Engineer: The target is a bacterial acyl carrier protein: MSQSAVYAKLTDVLRDVFDDDELVATPQLTAADVDGWDSLSHIRLVLSVERAFGIKLAAADISGLKNVGEFADLISKRHAA

The starting design is an antibody Fv: VH: QVQLQESGPGLVKPSETLSLTCTVSGFTGSGYYDHWVRQAPGKGLEWLGVIYSGGTKYYNTPFTSRLTISVDTSKNQFSLKLSSVTAADTAVYYCARYEKGRGIHWGQGTLVTVSS VL: EIVLTQSPDFQSVTPKEKVTITCRASQSVSKYLHWYQQKPDQSPKLLIKHASTLVSGIPSRFSGSGSGTDFTLTINSLEAEDAATYYCQQNLLGLRTFGQGTKLEIK

This is the structural model for those sequences.
Amino acid sequence: MSQSAVYAKLTDVLRDVFDDDELVATPQLTAADVDGWDSLSHIRLVLSVERAFGIKLAAADISGLKNVGEFADLISKRHAA
Amino acid sequence: QVQLQESGPGLVKPSETLSLTCTVSGFTGSGYYDHWVRQAPGKGLEWLGVIYSGGTKYYNTPFTSRLTISVDTSKNQFSLKLSSVTAADTAVYYCARYEKGRGIHWGQGTLVTVSS
Amino acid sequence: EIVLTQSPDFQSVTPKEKVTITCRASQSVSKYLHWYQQKPDQSPKLLIKHASTLVSGIPSRFSGSGSGTDFTLTINSLEAEDAATYYCQQNLLGLRTFGQGTKLEIK
């Protein structure tokens, strides 16, 4: 899966989870940029990403992610494995 | 009712910096994205860039070296600076705000002419 | 680098006709293709979002369809006030891109 395909699919997931028509997955996007991104919605996002990409994400993998770029890199790594 | 109004000089000299401000009134929500779009006379719409409510900015590729979008939340304003302008930058400039759950609101547009 | 190509560039139309405008994306934009109307000396007005969702307050004679790369705006029973330039716009990837526009004039 190409990097652009990961970001496109991640955009779909983000827009659905946050009910936001203009949200776009970019490397520099942070939780502070997204209205309503709290601990609960973060869990919903992780579950939705697992479903959309057919991958599993461990809690240790997710803790410490600073932005969507790091998330996309993790998704790419898990999807290739 | 949300209203956006562009303001700034209508005439800018070549090689100088084009500077515009958008003033937003009647906004009461949270979760928004602020855009600049332009339209050269007789031409189509061209998206310039966006600033997200958290401060992240994204610029259309041709403008990455010349464009700066900024906010002044104390004045309910966001701004555009485009450096090193030429006649090709003559256009009507629009500001726009997307409100989560409410949609997009456009300013009226302001013509900026780049000429000696 | 997504290019949106509209067809036709220009169309002269008679009131009450059905009008179809197409937009082709150079790569898939999923459902994230939107339609704007712009009348002379006015700001753009959003008509359709997400390929087919009619924006509140827009007349039901406007409809949209498509997904991926091929999209259509339809005006069913055109009215004189619909004389305008129409733009498609994508916002899936980090760049927002507009099509070149389709100008509709009333005979």

How does it sit?

Analyst: Every structure and outcome here is a computed prediction, untested by experiment. Binder residues carry H: or L: for the heavy or light chain, target residues have no prefix, and numbering is sequential along each chain.

The Fv covers a very acidic surface. At its centre, H:Tyr33 hydrogen-bonds to Asp20 and H:His35 to Glu22, while H:Tyr98 lies against Asp21 and Glu22, which form salt bridges with L:Lys49 and L:Arg96 respectively. On one flank, L:Tyr32 and L:Asn91 hold the helix bearing Asp12 and Arg15. On the other, the heavy chain reaches Thr26, Asp33 and Asp35.

Engineer: What does the swap H:G31H in CDR-H1 do?

Analyst: The modelled interaction gets stronger, and this becomes the current lead. Glycine only grazes Asp35, whereas histidine rests against it. H:Lys100 also settles against Asp20 and Asp35, and L:Leu95 against Val24. The added packing seems to outweigh two lost hydrogen bonds, from H:Ser30 to Asp35 and from L:Arg96 to the Glu22 backbone.

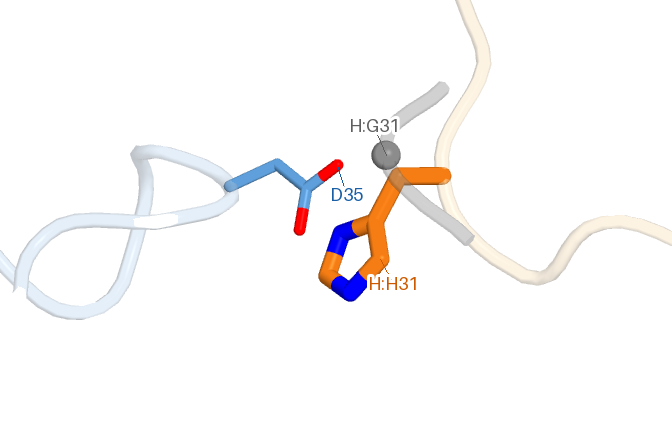
H:G31H beside Asp35, with the old side chain gray, the new one orange and target residues blue. These views use one predicted model apiece and draw its polar contacts as dashes; a bond that most other predictions lack is treated as absent in the text.

Engineer: And H:G54S in CDR-H2?

Analyst: It is expected to enhance affinity, so it joins the current lead. Glycine has no lasting contact, but serine touches Asp33 and hydrogen-bonds to it. A small hydroxyl donor suits a carboxylate, which probably explains the gain.

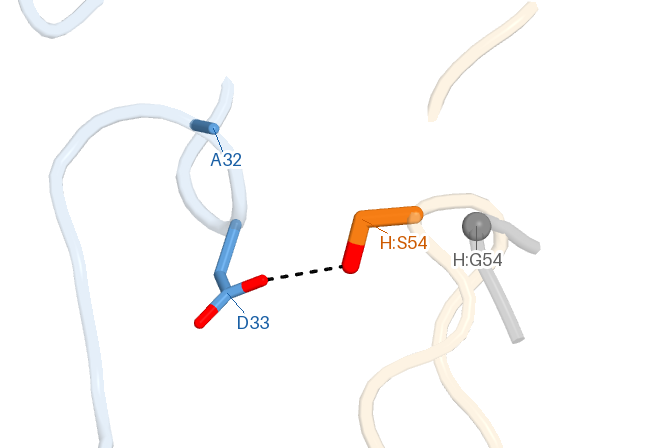
H:G54S with the target's Ala32 and Asp33.

Engineer: How does L:Y32G in CDR-L1 fare?

Analyst: This step is predicted to be severely damaging and is dropped. Tyrosine hydrogen-bonds to Asp12 and lies across both Asp12 and Arg15, while glycine scarcely reaches Arg15. L:Ser30 picks up a bond to Asp12, but L:Asn91 loses its bond to the Asp21 backbone. A substitute hydrogen bond apparently cannot make up for the missing ring.

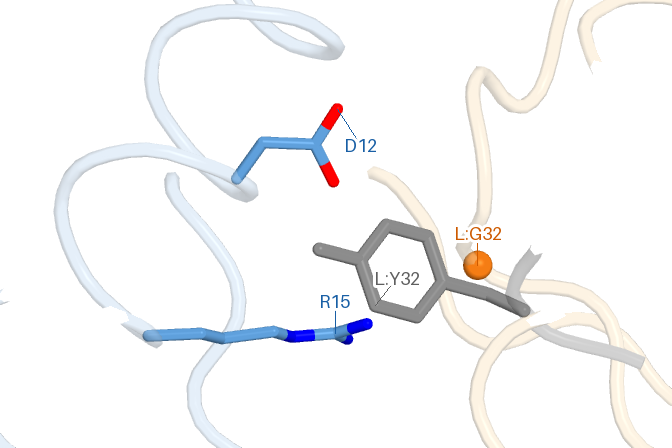
L:Y32G with the target's Asp12 and Arg15.

Engineer: What about H:Y33F in CDR-H1?

Analyst: It is predicted to be tolerated, with no gain, so tyrosine stays. Phenylalanine gives up the hydrogen bond to Asp20 but still covers Asp20 and Glu22, and also meets Leu23. H:Tyr98 now bonds to Asp20, which may make the hydroxyl dispensable.

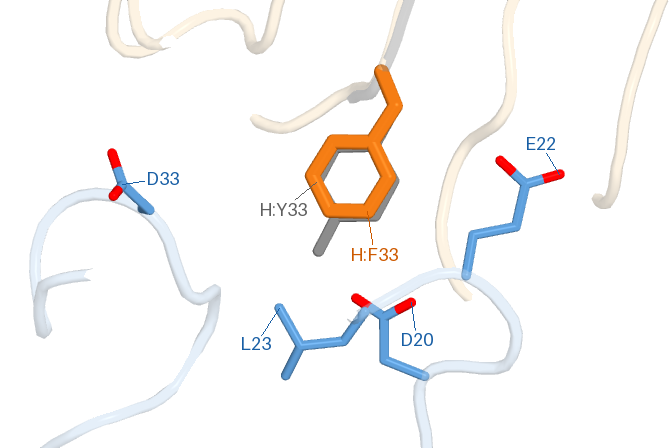
H:Y33F among Asp20, Glu22, Leu23 and Asp33.

Engineer: What follows from H:Y58T in CDR-H2?

Analyst: The modelled interaction weakens, and the current lead stands. In that design, tyrosine hydrogen-bonds to Thr26 and leans on Thr26 and Gln28. Threonine also has a hydroxyl but makes no stable contact, presumably because it is too short.

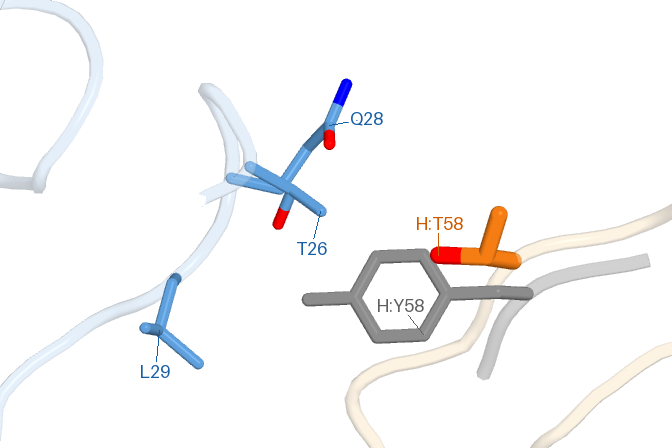
H:Y58T with Thr26, Gln28 and Leu29.

Engineer: And H:I104L in CDR-H3?

Analyst: Predicted affinity is about the same, and the swap is not kept. Both isomers merely brush Glu22. Elsewhere, H:His35 loses its bond to Glu22, while H:Tyr98 gains one to Asp20 and H:Lys100 meets Asp19, changes that may balance out.

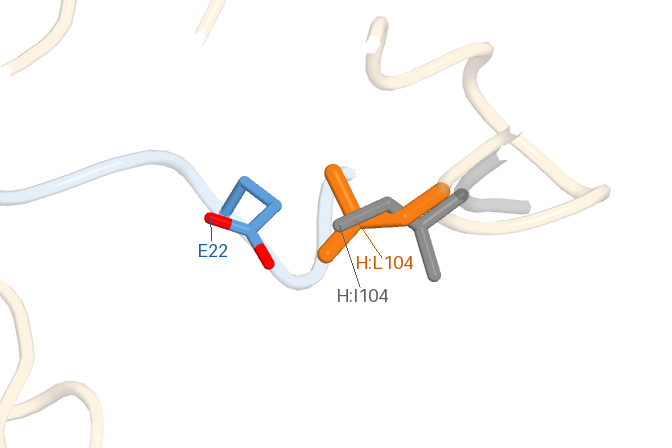
H:I104L near the target's Glu22.

Engineer: What happens with H:S54W in CDR-H2?

Analyst: That is expected to reduce affinity, so serine remains. Tryptophan still touches Asp33 but lacks serine's hydrogen bond. Its neighbours suffer too: H:Tyr52 loses its packing against Asp33, H:Thr56 its bond to Asp33, and H:Tyr58 its bond to Thr26. The bulky ring probably disturbs how the whole loop sits.

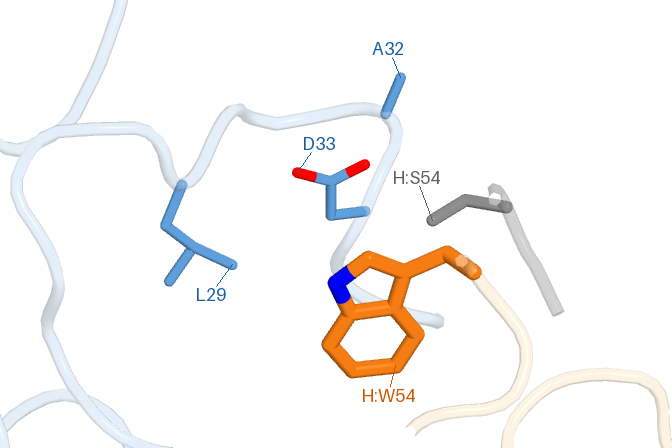
H:S54W with Leu29, Ala32 and Asp33.

Engineer: How about H:Y33I in CDR-H1?

Analyst: The step is predicted to be damaging and is set aside. Isoleucine keeps contact with Glu22 but loses Asp20 altogether, and H:His35 no longer bonds to Glu22. H:Tyr98 engages Asp20 without rescuing the design. Since phenylalanine is tolerated, the aromatic ring looks like the important feature.

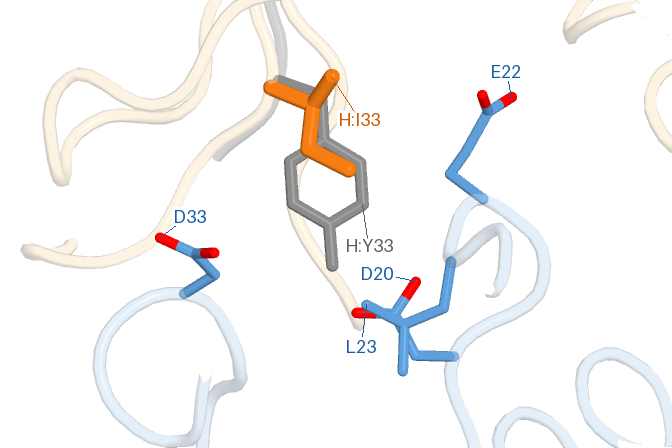
H:Y33I among Asp20, Glu22, Leu23 and Asp33.

Engineer: What does L:R96F in CDR-L3 do?

Analyst: It leaves the modelled interaction about as strong, and arginine is retained. A salt bridge with Glu22 gives way to a ring resting against that residue. Burying charges costs them their water, so the bridge may be worth little more than the packing that replaces it.

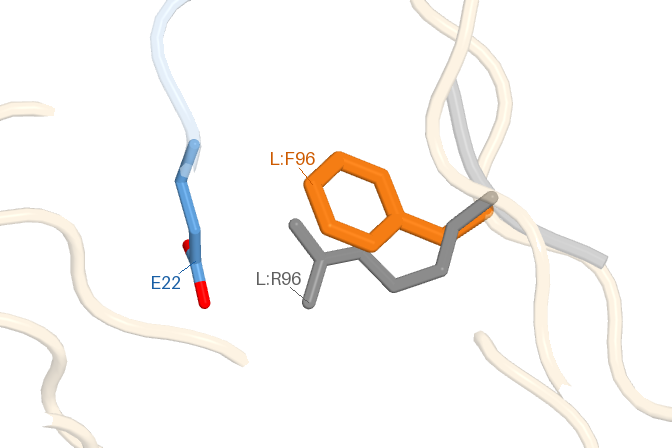
L:R96F beside the target's Glu22.

Engineer: And H:K100R in CDR-H3?

Analyst: No real change in affinity is expected, so lysine stays. Both residues form a salt bridge with Asp35, hydrogen-bond to the backbones of Phe18 and Asp35, and lie against Asp20 and Asp35. Arginine also touches Asp19, to no evident benefit.

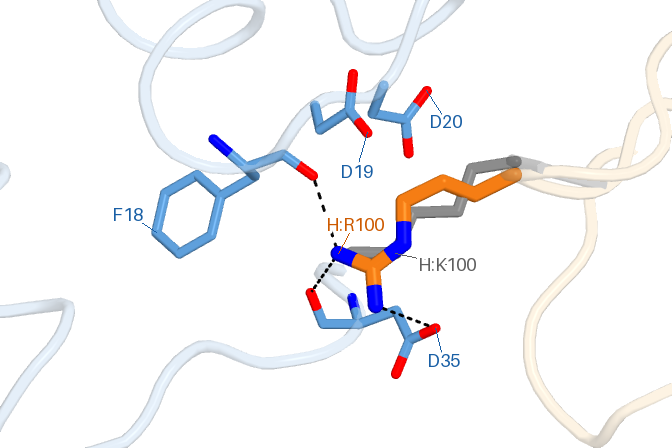
H:K100R with Phe18, Asp19, Asp20 and Asp35.

Engineer: Where does L:H50N in CDR-L2 land?

Analyst: It is predicted to be neutral and is not carried forward. Histidine's packing against Asp21 becomes a hydrogen bond from asparagine, while H:Lys100 loses its salt bridge with Asp35. The exchange appears roughly even.

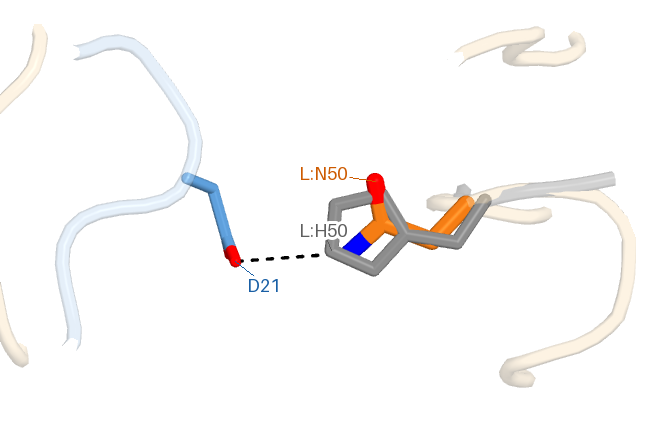
L:H50N beside the target's Asp21.

Engineer: What about L:G94I in CDR-L3?

Analyst: This swap is predicted to be advantageous and enters the current lead. Glycine makes no consistent contact, whereas isoleucine rests on Val24 and Thr26, whose methyl groups suit a hydrophobic partner. L:Arg96 also regains its bond to the Glu22 backbone. These gains seem to outweigh the losses: H:Lys100 gives up its Asp20 contact and Asp35 salt bridge, and L:Leu92 leaves Thr11.

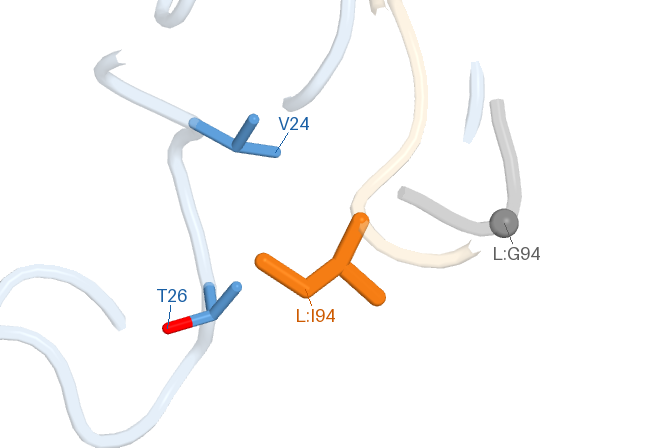
L:G94I with Val24 and Thr26, the old binder laid onto the new pose.

Engineer: How does L:L92W in the same loop fare?

Analyst: The modelled interaction gets much weaker, so leucine remains. Leucine touches only Ala8, while tryptophan spreads over Ala8, Thr11 and Asp12, and L:His50 gains a bond to Asp21. The contacts do not explain the drop, though so large a ring might fit poorly against the helix.

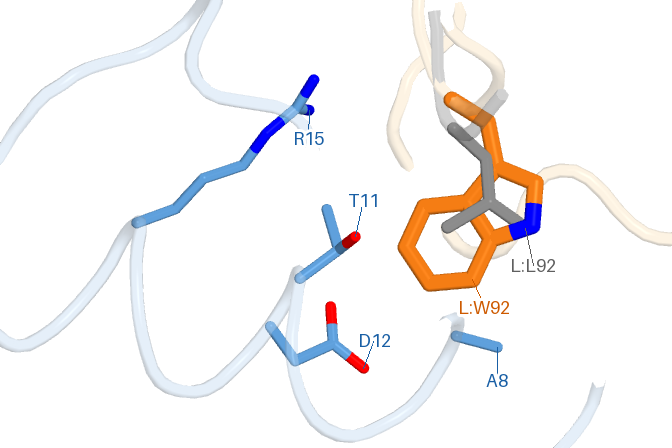
L:L92W with Ala8, Thr11, Asp12 and Arg15.

Engineer: And H:Y52W in CDR-H2?

Analyst: Lower affinity is expected, and the current lead is unchanged. Tyrosine now contacts only Asp33. Tryptophan adds Leu23 and Leu29, but L:Ile94 loses contact with Thr26. The larger ring may gain its reach at the expense of the fit nearby.

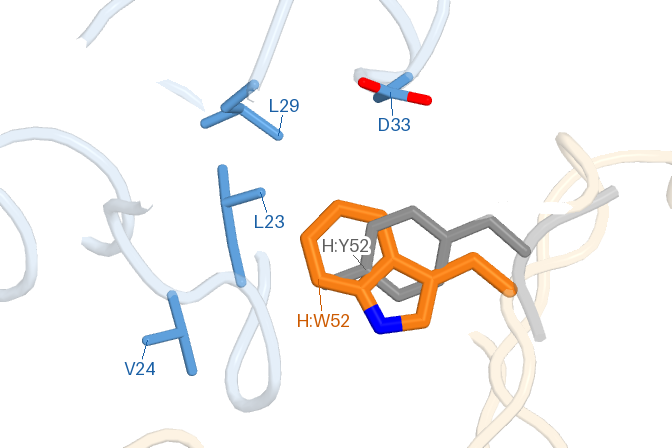
H:Y52W with Leu23, Val24, Leu29 and Asp33.

Engineer: What comes of H:Y98D in CDR-H3?

Analyst: It is predicted to be damaging and is discarded. Tyrosine bonds to the Asp21 backbone and covers Asp21 and Glu22. Aspartate keeps only the Glu22 contact and puts a negative charge beside that carboxylate, so repulsion is a likely contributor. The bond from H:Lys100 to the Asp35 backbone also goes, as does one from L:Asn91 to Arg15.

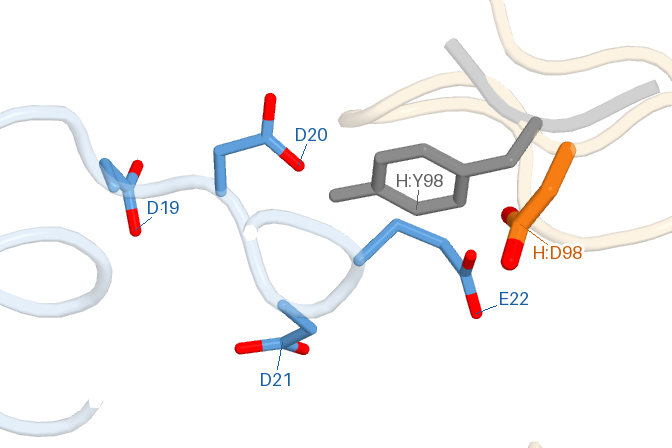
H:Y98D with Asp19, Asp20, Asp21 and Glu22.

Engineer: How about H:Y52L in CDR-H2?

Analyst: Computed affinity holds about level, and tyrosine is kept. Leucine sits against Asp33 as tyrosine does, and H:Lys100 recovers its Asp20 contact and Asp35 salt bridge. Taken with tryptophan, this suggests that moderate bulk serves here and an aromatic ring is optional.

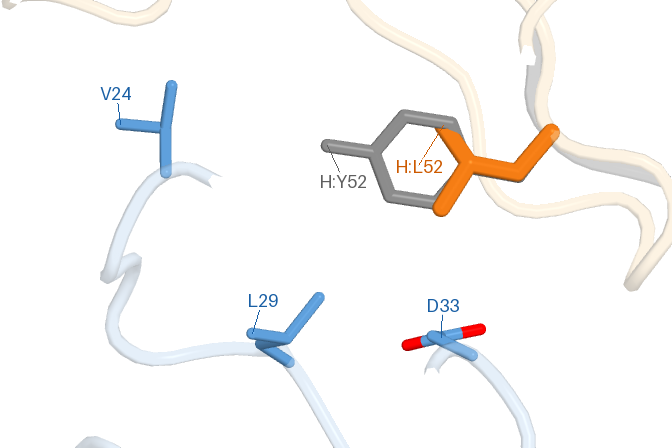
H:Y52L with Val24, Leu29 and Asp33.

Engineer: What does H:K100R do with L:Ile94 in place?

Analyst: Again it is predicted to be tolerated without gain, so lysine stays. Both residues touch Asp19 and Asp35 and bond to the Phe18 backbone. Arginine trades lysine's bond to the Asp35 backbone for a salt bridge with its side chain. Either cation seems to suit this acidic spot.

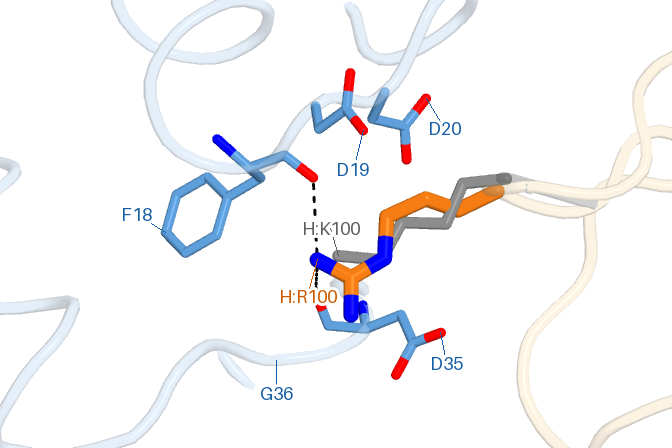
H:K100R with Phe18, Asp19, Asp20, Asp35 and Gly36.

Engineer: And H:H31K in CDR-H1?

Analyst: The modelled strength hardly moves, and histidine remains. Lysine preserves the packing against Asp35 and adds a hydrogen bond to the Ala32 backbone. What seems to count is having a side chain that reaches Asp35.

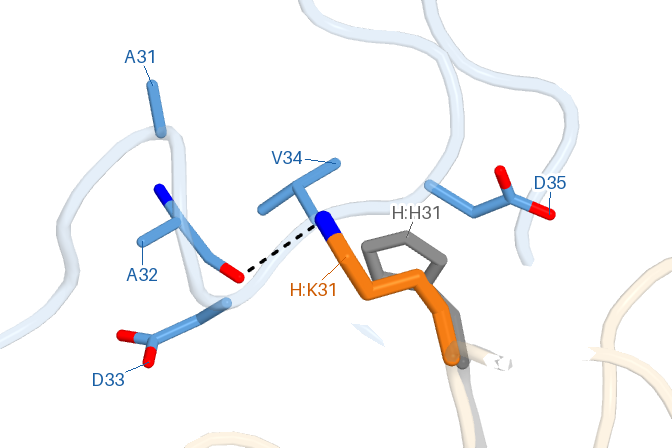
H:H31K with the target's Ala31 through Asp35.

Engineer: Which design comes out best overall?

Analyst: The one carrying H:G31H, H:G54S and L:G94I, each of which puts a contacting side chain in place of glycine. Its modelled interaction is far stronger than the starting design's, and its interface is predicted with confidence.

Its sequences are: VH: QVQLQESGPGLVKPSETLSLTCTVSGFTGSHYYDHWVRQAPGKGLEWLGVIYSSGTKYYNTPFTSRLTISVDTSKNQFSLKLSSVTAADTAVYYCARYEKGRGIHWGQGTLVTVSS VL: EIVLTQSPDFQSVTPKEKVTITCRASQSVSKYLHWYQQKPDQSPKLLIKHASTLVSGIPSRFSGSGSGTDFTLTINSLEAEDAATYYCQQNLLILRTFGQGTKLEIK

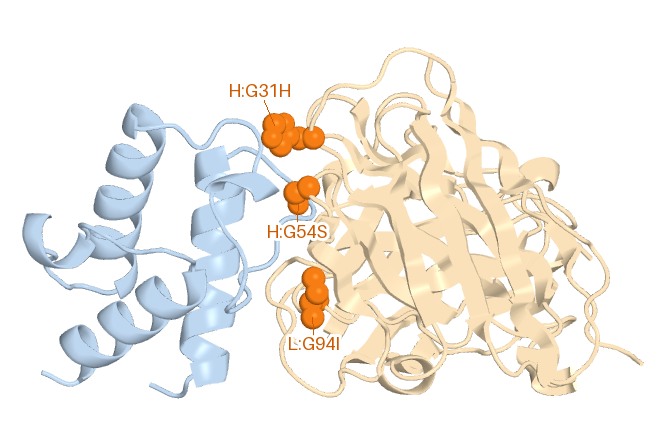
The whole final complex, with the target pale blue, the binder pale orange and side chains that differ from the start as orange spheres.

Engineer: So what does this target want from a binder?

Analyst: The predictions favor rings and hydrogen-bond donors laid over its acidic surface. Tyrosines at L:32, H:58 and H:98 appear to carry the interface, along with an aromatic ring at H:33, where the hydroxyl is optional. Around them, the predictions favor histidine or lysine at H:31 against Asp35, a small donor such as serine at H:54 for Asp33, and a hydrophobic residue such as isoleucine at L:94 over Val24 and Thr26.

There is room for lysine or arginine at H:100, tyrosine or leucine at H:52, histidine or asparagine at L:50, and arginine or phenylalanine at L:96. The things to avoid are trading the key rings for short side chains, placing a negative charge beside Glu22, and putting tryptophan at H:52, H:54 or especially L:92, where predicted affinity falls sharply even though the side chain touches more of the target.